Target, a PepSY domain-containing protein from Amaricoccus: MRIVPLAFAATLTALPAAAQNLPPANSLPLSEVVAKVEKTQPVRVFTEIEWEDDGYWDFDFINTDNRRARIRIDPFSGEPWSRRR

Starting design, a minibinder of 73 residues: SRRARRAARARLTIDREEGVVTLTLRVDAAGGARPVEVVVMRYSPEEYRENRREILDRAMERMRREMEAAAAA

Predicted structure:
């Protein structure tokens, strides 16, 4: 065990590297987000669904016109993401 | 945009072709030397429709596990 193992510990090692890499636990389930995107966008096939550490889902898809499209989605509302104040 | 340069991240594709719903989960390892995992999950349309929440939640759990494994490698 090191000298300052946890450095009062409580403070730093628990901070949210995992939260940065994953959607918040209290956000909408991915299933609901996907369903909303499918209902509001002309999705033919998703090519990519990524979580961005800026706090949104990044959806890339090919639309029903067979063109690439991209939309950012708020994980709490399932609506298009916009920078918050 | 893709500045993260292979920081561990995950991509999910949901493809609906006649008779099959295919979920492809791709987890890229930090460092980008190789795609760490590509997981393909196939369901009938009925199975997907009836269990969509559980299926997508399971895909997210798998994503977490694969990203953790990729970070440890």
């Amino acid at each position: 065990m090191r000298i300052v193992p946890l450095a009062f510990a409580a403070t730093l090692t628990a901070l949210p590297a995992a939260a940065q890499n994953l959607p918040p636990a209290n956000s909408l389930p991915l299933s609901e987000v996907v369903a909303k995107v499918e209902k509001t966008q002309p999705v033919r096939v998703f090519t990519e669904i990524e979580w961005e550490d800026d706090g949104y889902w990044d959806f890339d898809f090919i639309n029903t016109d067979n063109r690439r499209a991209r939309i950012r989605i708020d994980p709490f509302s399932g609506e298009p993401w916009s920078r918050r104040r | 945009s893709r500045r993260a340069r292979r920081a561990a991240r995950a991509r999910l594709t949901i493809d609906r072709e006649e008779g099959v719903v295919t979920l492809t989960l791709r987890v890229d390892a930090a460092g980008g030397a190789r795609p760490v995992e590509v997981v393909v999950m196939r369901y009938s349309p009925e199975e997907y429709r009836e269990n969509r929440r559980e299926i997508l939640d399971r895909a997210m759990e798998r994503m977490r596990r694969e990203m953790e494994a990729a970070a440890a490698a």

The site has two parts. The binder's first strand pairs with a target strand through a backbone hydrogen bond from binder Leu12 to target Ile49, while binder Arg9 and Arg11 meet the acidic patch of target Glu48 and Glu50. The binder's helix covers a largely nonpolar surface: Leu56 lies against target Ser31 and Val34, Met60 against target Pro23, Leu30 and Trp57, and Met67 against target Asn21 and Leu22. Binder Arg16 and Arg52 also form salt bridges with target Glu38.

All structures and binding effects described here are computed, not measured. Each round edits the binder's parent sequence, the best design so far, and is compared with it.

## Round 1

What happens when R2L, L56K and M63Q are made together?

Prediction: The variant underperforms in silico, and its placement on the target is uncertain. In the parent sequence, Arg2 has no stable partner and Gln63's predecessor, Met63, only grazes target Leu22. Suspicion falls on L56K, which would put a charge against nonpolar target Val34, though it is not tested alone.

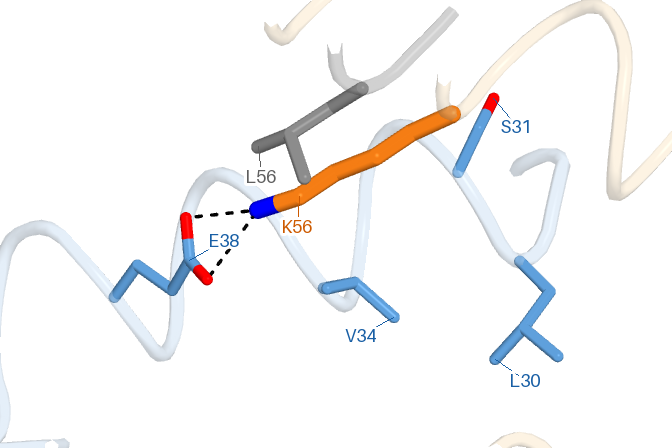
L56K near target Leu30, Ser31, Val34 and Glu38, with the old side chain gray, the new one orange and target residues blue. Dashes in these pictures mark polar contacts in a single prediction; only those that persist from model to model count as bonds in the text.

## Round 2

What does L56A do alone?

Prediction: The edit is predicted to be deleterious, and no reliable complex emerges. Leucine reaches target Ser31 and Val34, whereas alanine's single methyl group probably leaves that surface poorly covered.

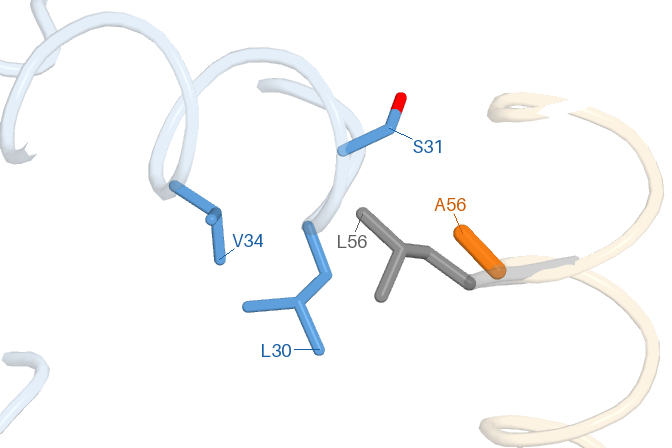
L56A, with the variant laid onto the earlier pose, near target Leu30, Ser31 and Val34.

## Round 3

How does R9E fare alongside L56A?

Prediction: The pair gives a poorer predicted binder, with no dependable pose. R9E would replace the salt bridge to target Glu50 with like charges facing each other. Since L56A is already unfavorable alone, the cost of that reversal is unknown.

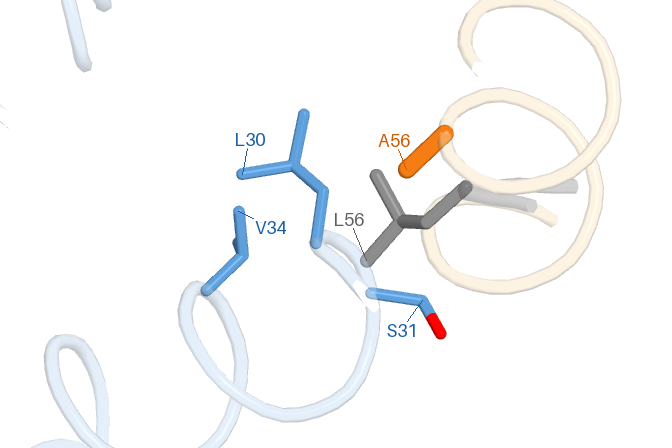
L56A beside target Leu30, Ser31 and Val34.

## Round 4

What follows from R16F, L56K and D57I?

Prediction: This design is predicted to bind more weakly, and its new contacts cannot be assigned. Phenylalanine cannot keep binder Arg16's salt bridge to target Glu38, and lysine again replaces a well-placed leucine. Either could contribute, as could losing binder Asp57, which skims target Pro29 and Leu30.

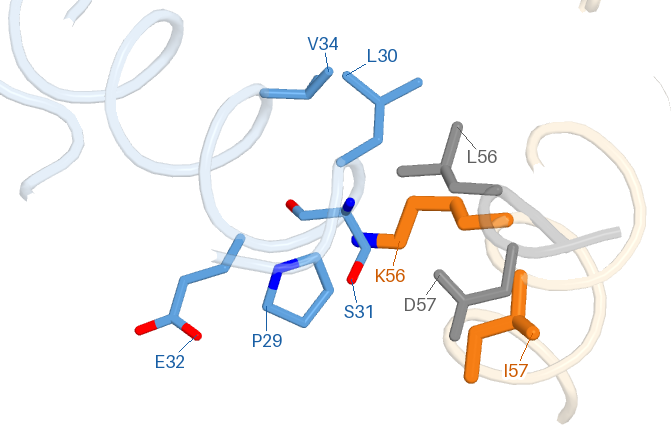
L56K and D57I, with the variant laid onto the earlier pose, near target Pro29, Leu30, Ser31, Glu32 and Val34.

## Round 5

Where do R16E, R53K and D57Y leave the design?

Prediction: The combination is predicted to be neutral, and the parent sequence stays. Binder positions 16 and 53 let go of target Glu38 and Ser31, respectively, while the new Tyr57 settles against that serine. The pose shifts, and binder Ile14 gains a backbone hydrogen bond to target Thr47, so gains may offset losses.

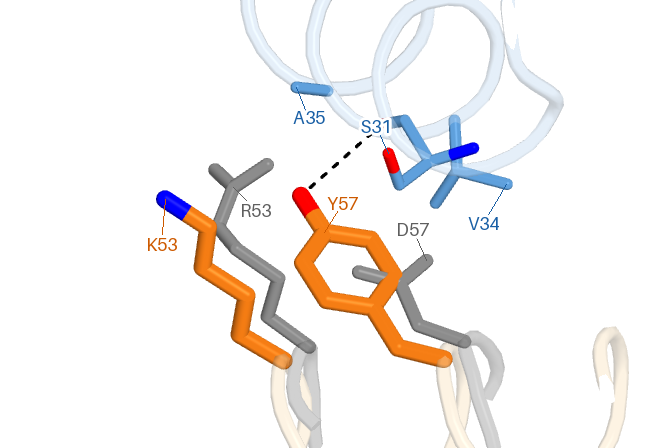
D57Y and R53K, with the old binder laid onto the new pose, near target Ser31, Val34 and Ala35.

## Round 6

What is the effect of D15V, on the binder's first strand?

Prediction: It performs about equally in silico and is not kept. Valine makes fuller contact with target Val45 than aspartate does, as suits two nonpolar side chains. However, the pose shifts and binder Arg11 loses its salt bridge to target Glu50, perhaps cancelling the gain.

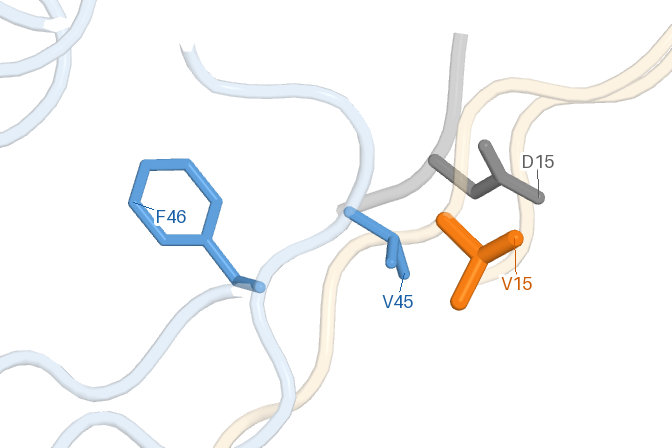
D15V next to target Val45 and Phe46.

## Round 7

How does the strand respond to R11H?

Prediction: Predicted binding is essentially unchanged, so the edit is set aside. Histidine gives up the salt bridges to target Glu48 and Glu50, but rests against both and hydrogen-bonds to the former. Binder Ile14 adds a backbone hydrogen bond to target Phe46. Arginine appears dispensable at this position.

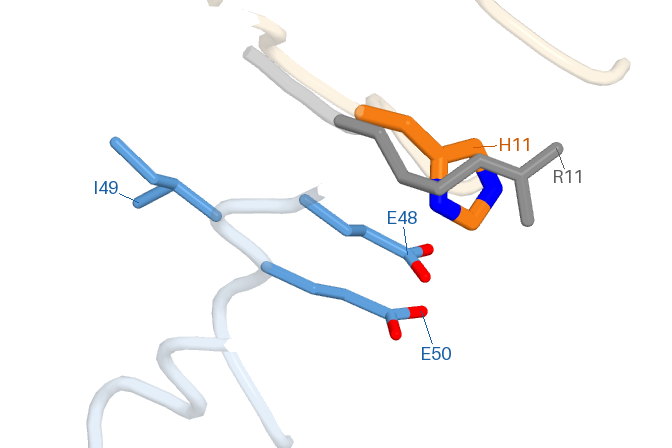
R11H opposite target Glu48, Ile49 and Glu50.

## Round 8

What comes of A7P, A8V and R11T?

Prediction: The variant outperforms the parent sequence in silico, and all three edits are carried forward. Binder Thr11 lies against target Glu48 and Glu50 without salt bridges, while Pro7 and Val8 only brush target Asn21. In a shifted pose, binder Ile14 gains a backbone hydrogen bond to target Phe46. Threonine and valine favor strands and proline stiffens loops, so the benefit may lie in backbone shape, though no edit is isolated.

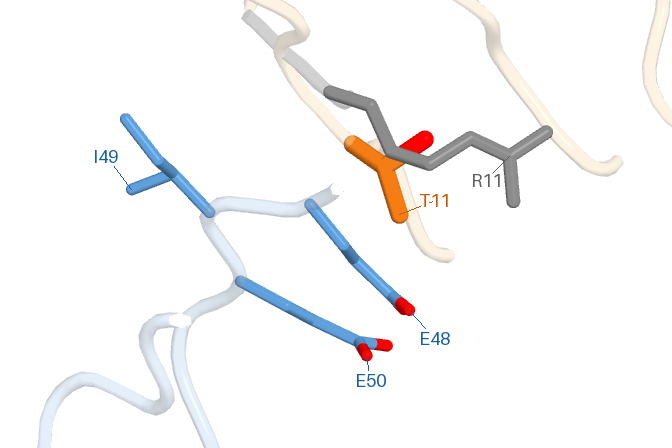
R11T opposite target Glu48, Ile49 and Glu50.

## Round 9

How do V8Y and D57N affect the design?

Prediction: The result is inferior by the score and cannot be placed reliably on the target. In the parent sequence, Val8 has only glancing contact with target Asn21, as Asp57 does with target Pro29 and Ser31. These contacts do not explain the decline.

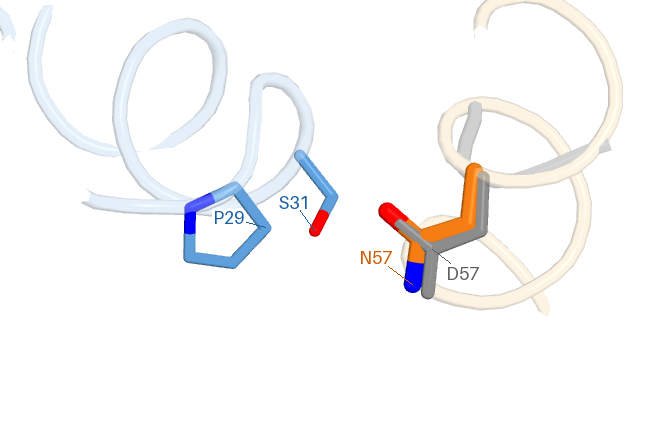
D57N, with the variant laid onto the earlier pose, near target Pro29 and Ser31.

## Round 10

What do A10H, D15I and L56M do together?

Prediction: They make a far poorer predicted binder, whose pose is unresolved. Histidine may crowd the strand pairing where binder Ala10 approaches target Ile49 and Glu50, and methionine may fit target Ser31 and Val34 less well than leucine. Binder Asp15, which contacts target Val45, changes too, so the cause remains open.

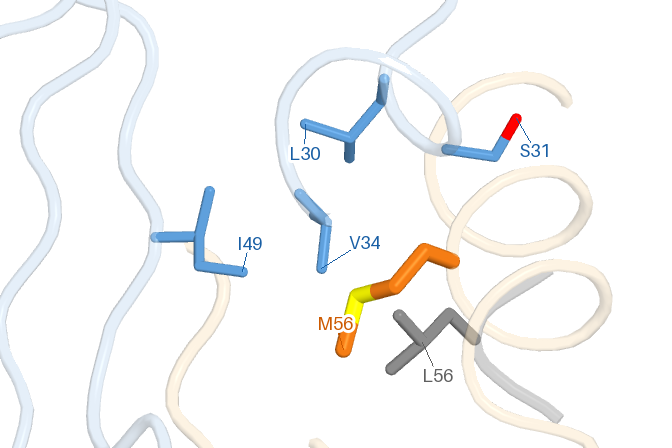
L56M among target Leu30, Ser31, Val34 and Ile49.

## Round 11

What about S1G and A71L, near the binder's two ends?

Prediction: This design is predicted to bind more tightly and becomes the parent sequence. Binder position 1 has no lasting contact either way, but Leu71 reaches target Asn21 and Leu22, which alanine does not. Extending the helix's nonpolar face is the likelier explanation, though the edits are not separated. The pose also shifts, bringing binder Arg6 against target Asp53 and drawing binder Thr13 off target Thr47.

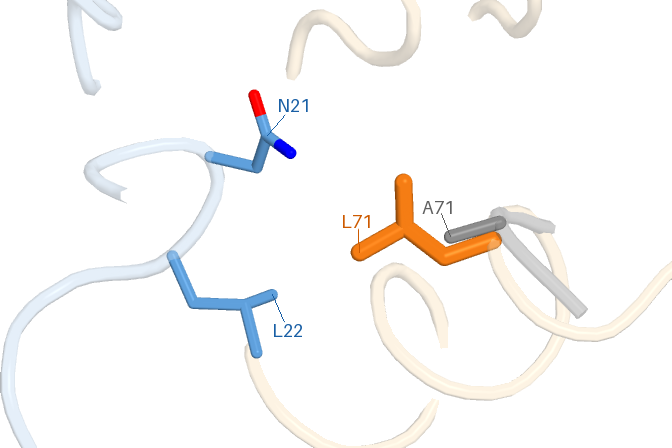
A71L, with the old binder laid onto the new pose, near target Asn21 and Leu22.

## Round 12

What does R2K do in the binder's opening loop?

Prediction: The edit is predicted to be neutral and is not retained. It preserves the positive charge, and neither side chain engages the target consistently.

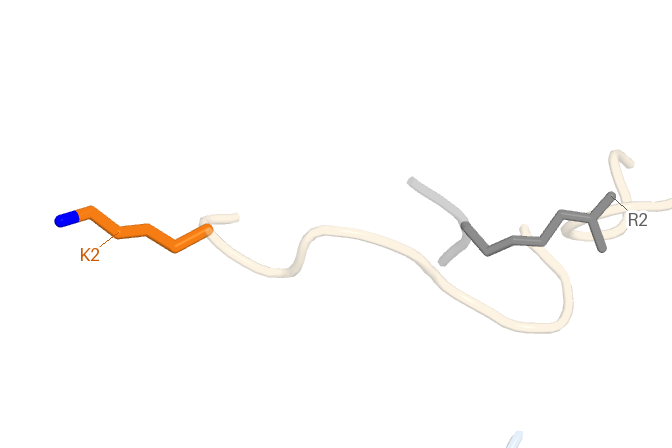
R2K, with the old binder laid onto the new pose and no target residue close enough to draw.

## Round 13

How does the helix respond to M60G?

Prediction: The variant is far superior by the score, and Gly60 joins the parent sequence. Methionine contacts target Pro23, Pro29, Leu30 and Trp57, whereas glycine scarcely reaches target Leu30. Farther along the helix, however, binder Arg64 gains target Ala25, and binder Met67 gains target Pro23 and Trp51. Glycine usually destabilizes helices, but here removing bulk plausibly lets the helix seat better. A side chain with many contacts can still be in the way.

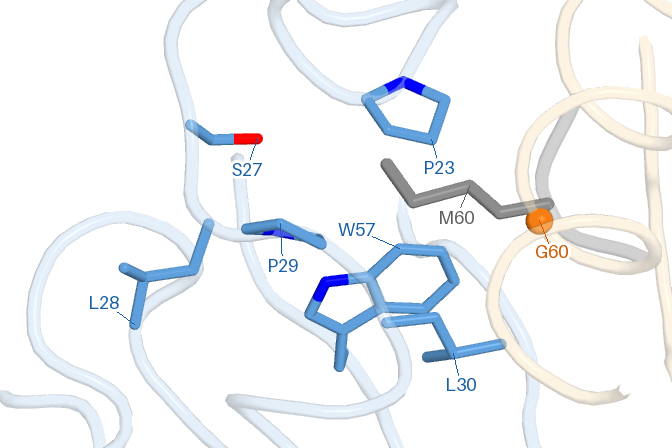
M60G facing target Pro23, Ser27, Leu28, Pro29, Leu30 and Trp57.

## Round 14

What results from R52K, M67S and E68M?

Prediction: The design underperforms by a wide margin in silico. Binder Lys52 keeps the salt bridge to target Glu38, and Met68 still contacts target Leu22. Binder Ser67, though, loses target Pro23 and Trp51 and hardly reaches Leu22, making this small polar residue the main suspect. Backbone pairing with target Trp51 and Thr47 also disappears.

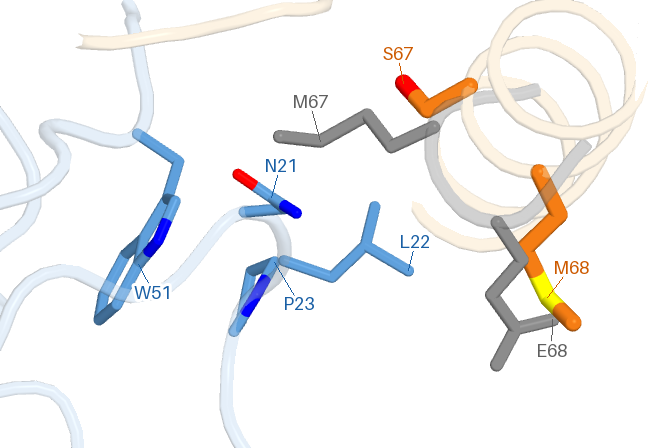
M67S and E68M near target Asn21, Leu22, Pro23 and Trp51.

## Round 15

What does M67E do by itself?

Prediction: It is predicted to be strongly deleterious. Methionine fits against target Leu22, Pro23 and Trp51, while glutamate keeps only a faint contact with the leucine, probably because a charge suits this nonpolar patch poorly. Binder Arg6 also loses its salt bridges to target Glu50 and Glu52, and new polar contacts along the strand do not compensate.

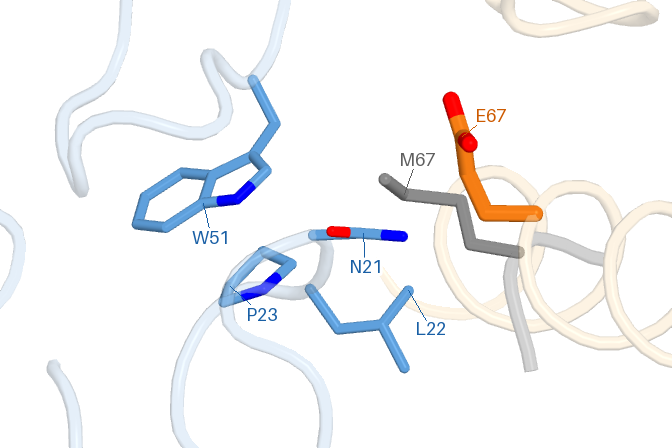
M67E near target Asn21, Leu22, Pro23 and Trp51.

## Round 16

How do R6N, L56N and R64V fare?

Prediction: The variant is predicted to bind much more weakly. Short, neutral Asn6 cannot keep arginine's salt bridges to target Glu50 and Glu52. Binder Asn56 loses target Val34, and Val64 gives up target Leu22, Ala25 and a hydrogen bond to the Pro23 backbone. The pose shifts, and any of these edits could contribute.

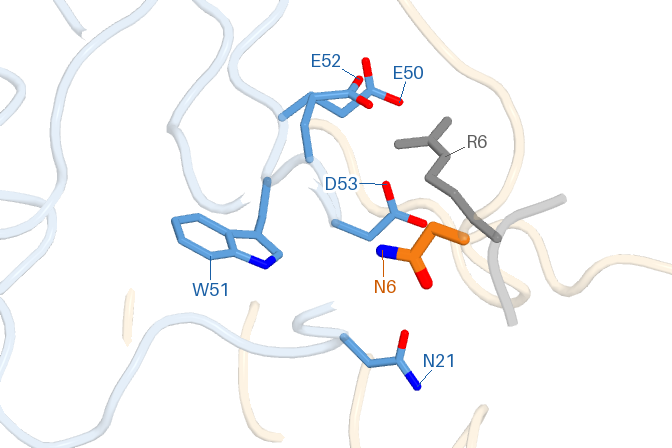
R6N beside target Asn21, Glu50, Trp51, Glu52 and Asp53.

## Round 17

What is the effect of V8N, R53L and M67I?

Prediction: This is a poorer predicted binder. Binder positions 8 and 53 keep similar contacts, with target Asn21 and Ser31 respectively. Binder Ile67 meets target Asn21 and Leu22 but misses Pro23 and Trp51, and binder Arg6 loses its salt bridges. Methionine's length and flexibility may matter as well as its nonpolar character, although M67I is not isolated.

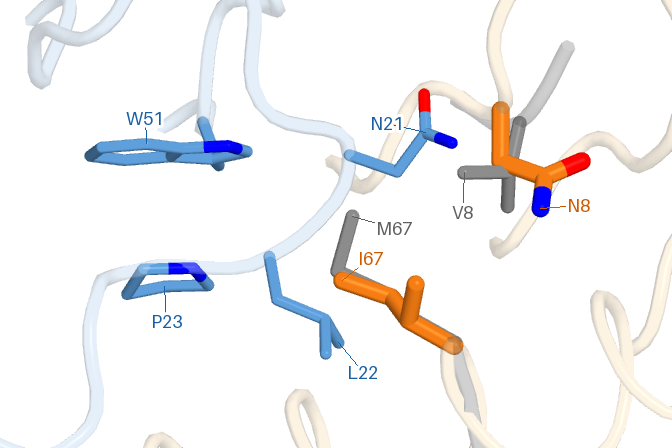
M67I and V8N near target Asn21, Leu22, Pro23 and Trp51.

## Round 18

What happens when R2K accompanies E17R?

Prediction: The pair is inferior by the score. Neither position holds the target before or after, yet binder Arg16 loses target Val45 and Phe46, and binder Asp57 loses a hydrogen bond to target Leu30. Since R2K is neutral in an earlier parent sequence, an indirect effect of the E17R charge reversal seems likelier.

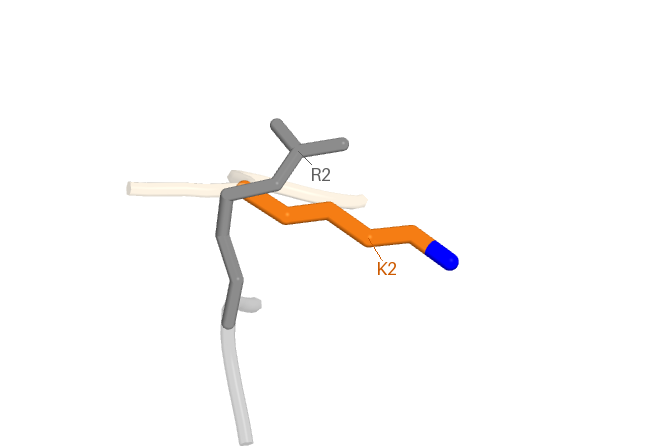
R2K, with the old binder laid onto the new pose and no target residue near enough to show.

## What the predictions favor

The best design comes from round 13 and carries S1G, A7P, A8V, R11T, M60G and A71L. It far outperforms the starting design in silico, and its interface is modelled with confidence.

Final sequence: GRRARRPVRATLTIDREEGVVTLTLRVDAAGGARPVEVVVMRYSPEEYRENRREILDRAGERMRREMEAALAA

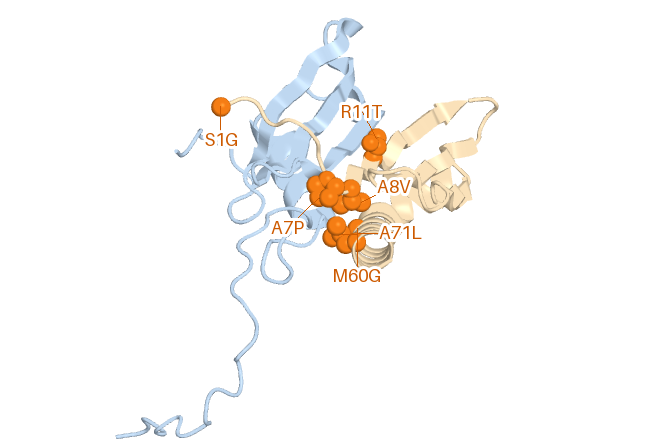
The whole final complex, with the target pale blue, the binder pale orange and side chains that differ from the start as orange spheres.

Along the strand, the predictions favor backbone pairing of binder Ala10, Leu12 and Ile14 with target Trp51, Ile49 and Thr47. Positive side chains complement the nearby acids: binder Arg6 and Arg9 meet target Glu50, with the former also reaching target Glu52, and binder Arg52 meets target Glu38. Binder position 11 needs no charge, and threonine serves there.

Along the binder's helix, they favor leucine at 56 against target Ser31 and Val34, glycine at 60, and methionine at 67 reaching target Leu22, Pro23 and Trp51. Binder Arg64 and Leu71 extend the cover of that target loop, while binder Asp57 hydrogen-bonds to target Leu30 and Ser31. The changes to avoid are shortening binder Leu56, restoring methionine's bulk at 60 and placing an acid at 67. Combined edits also suggest, less firmly, avoiding polar residues at 56, small or branched ones at 67, and loss of the positive charge at 6.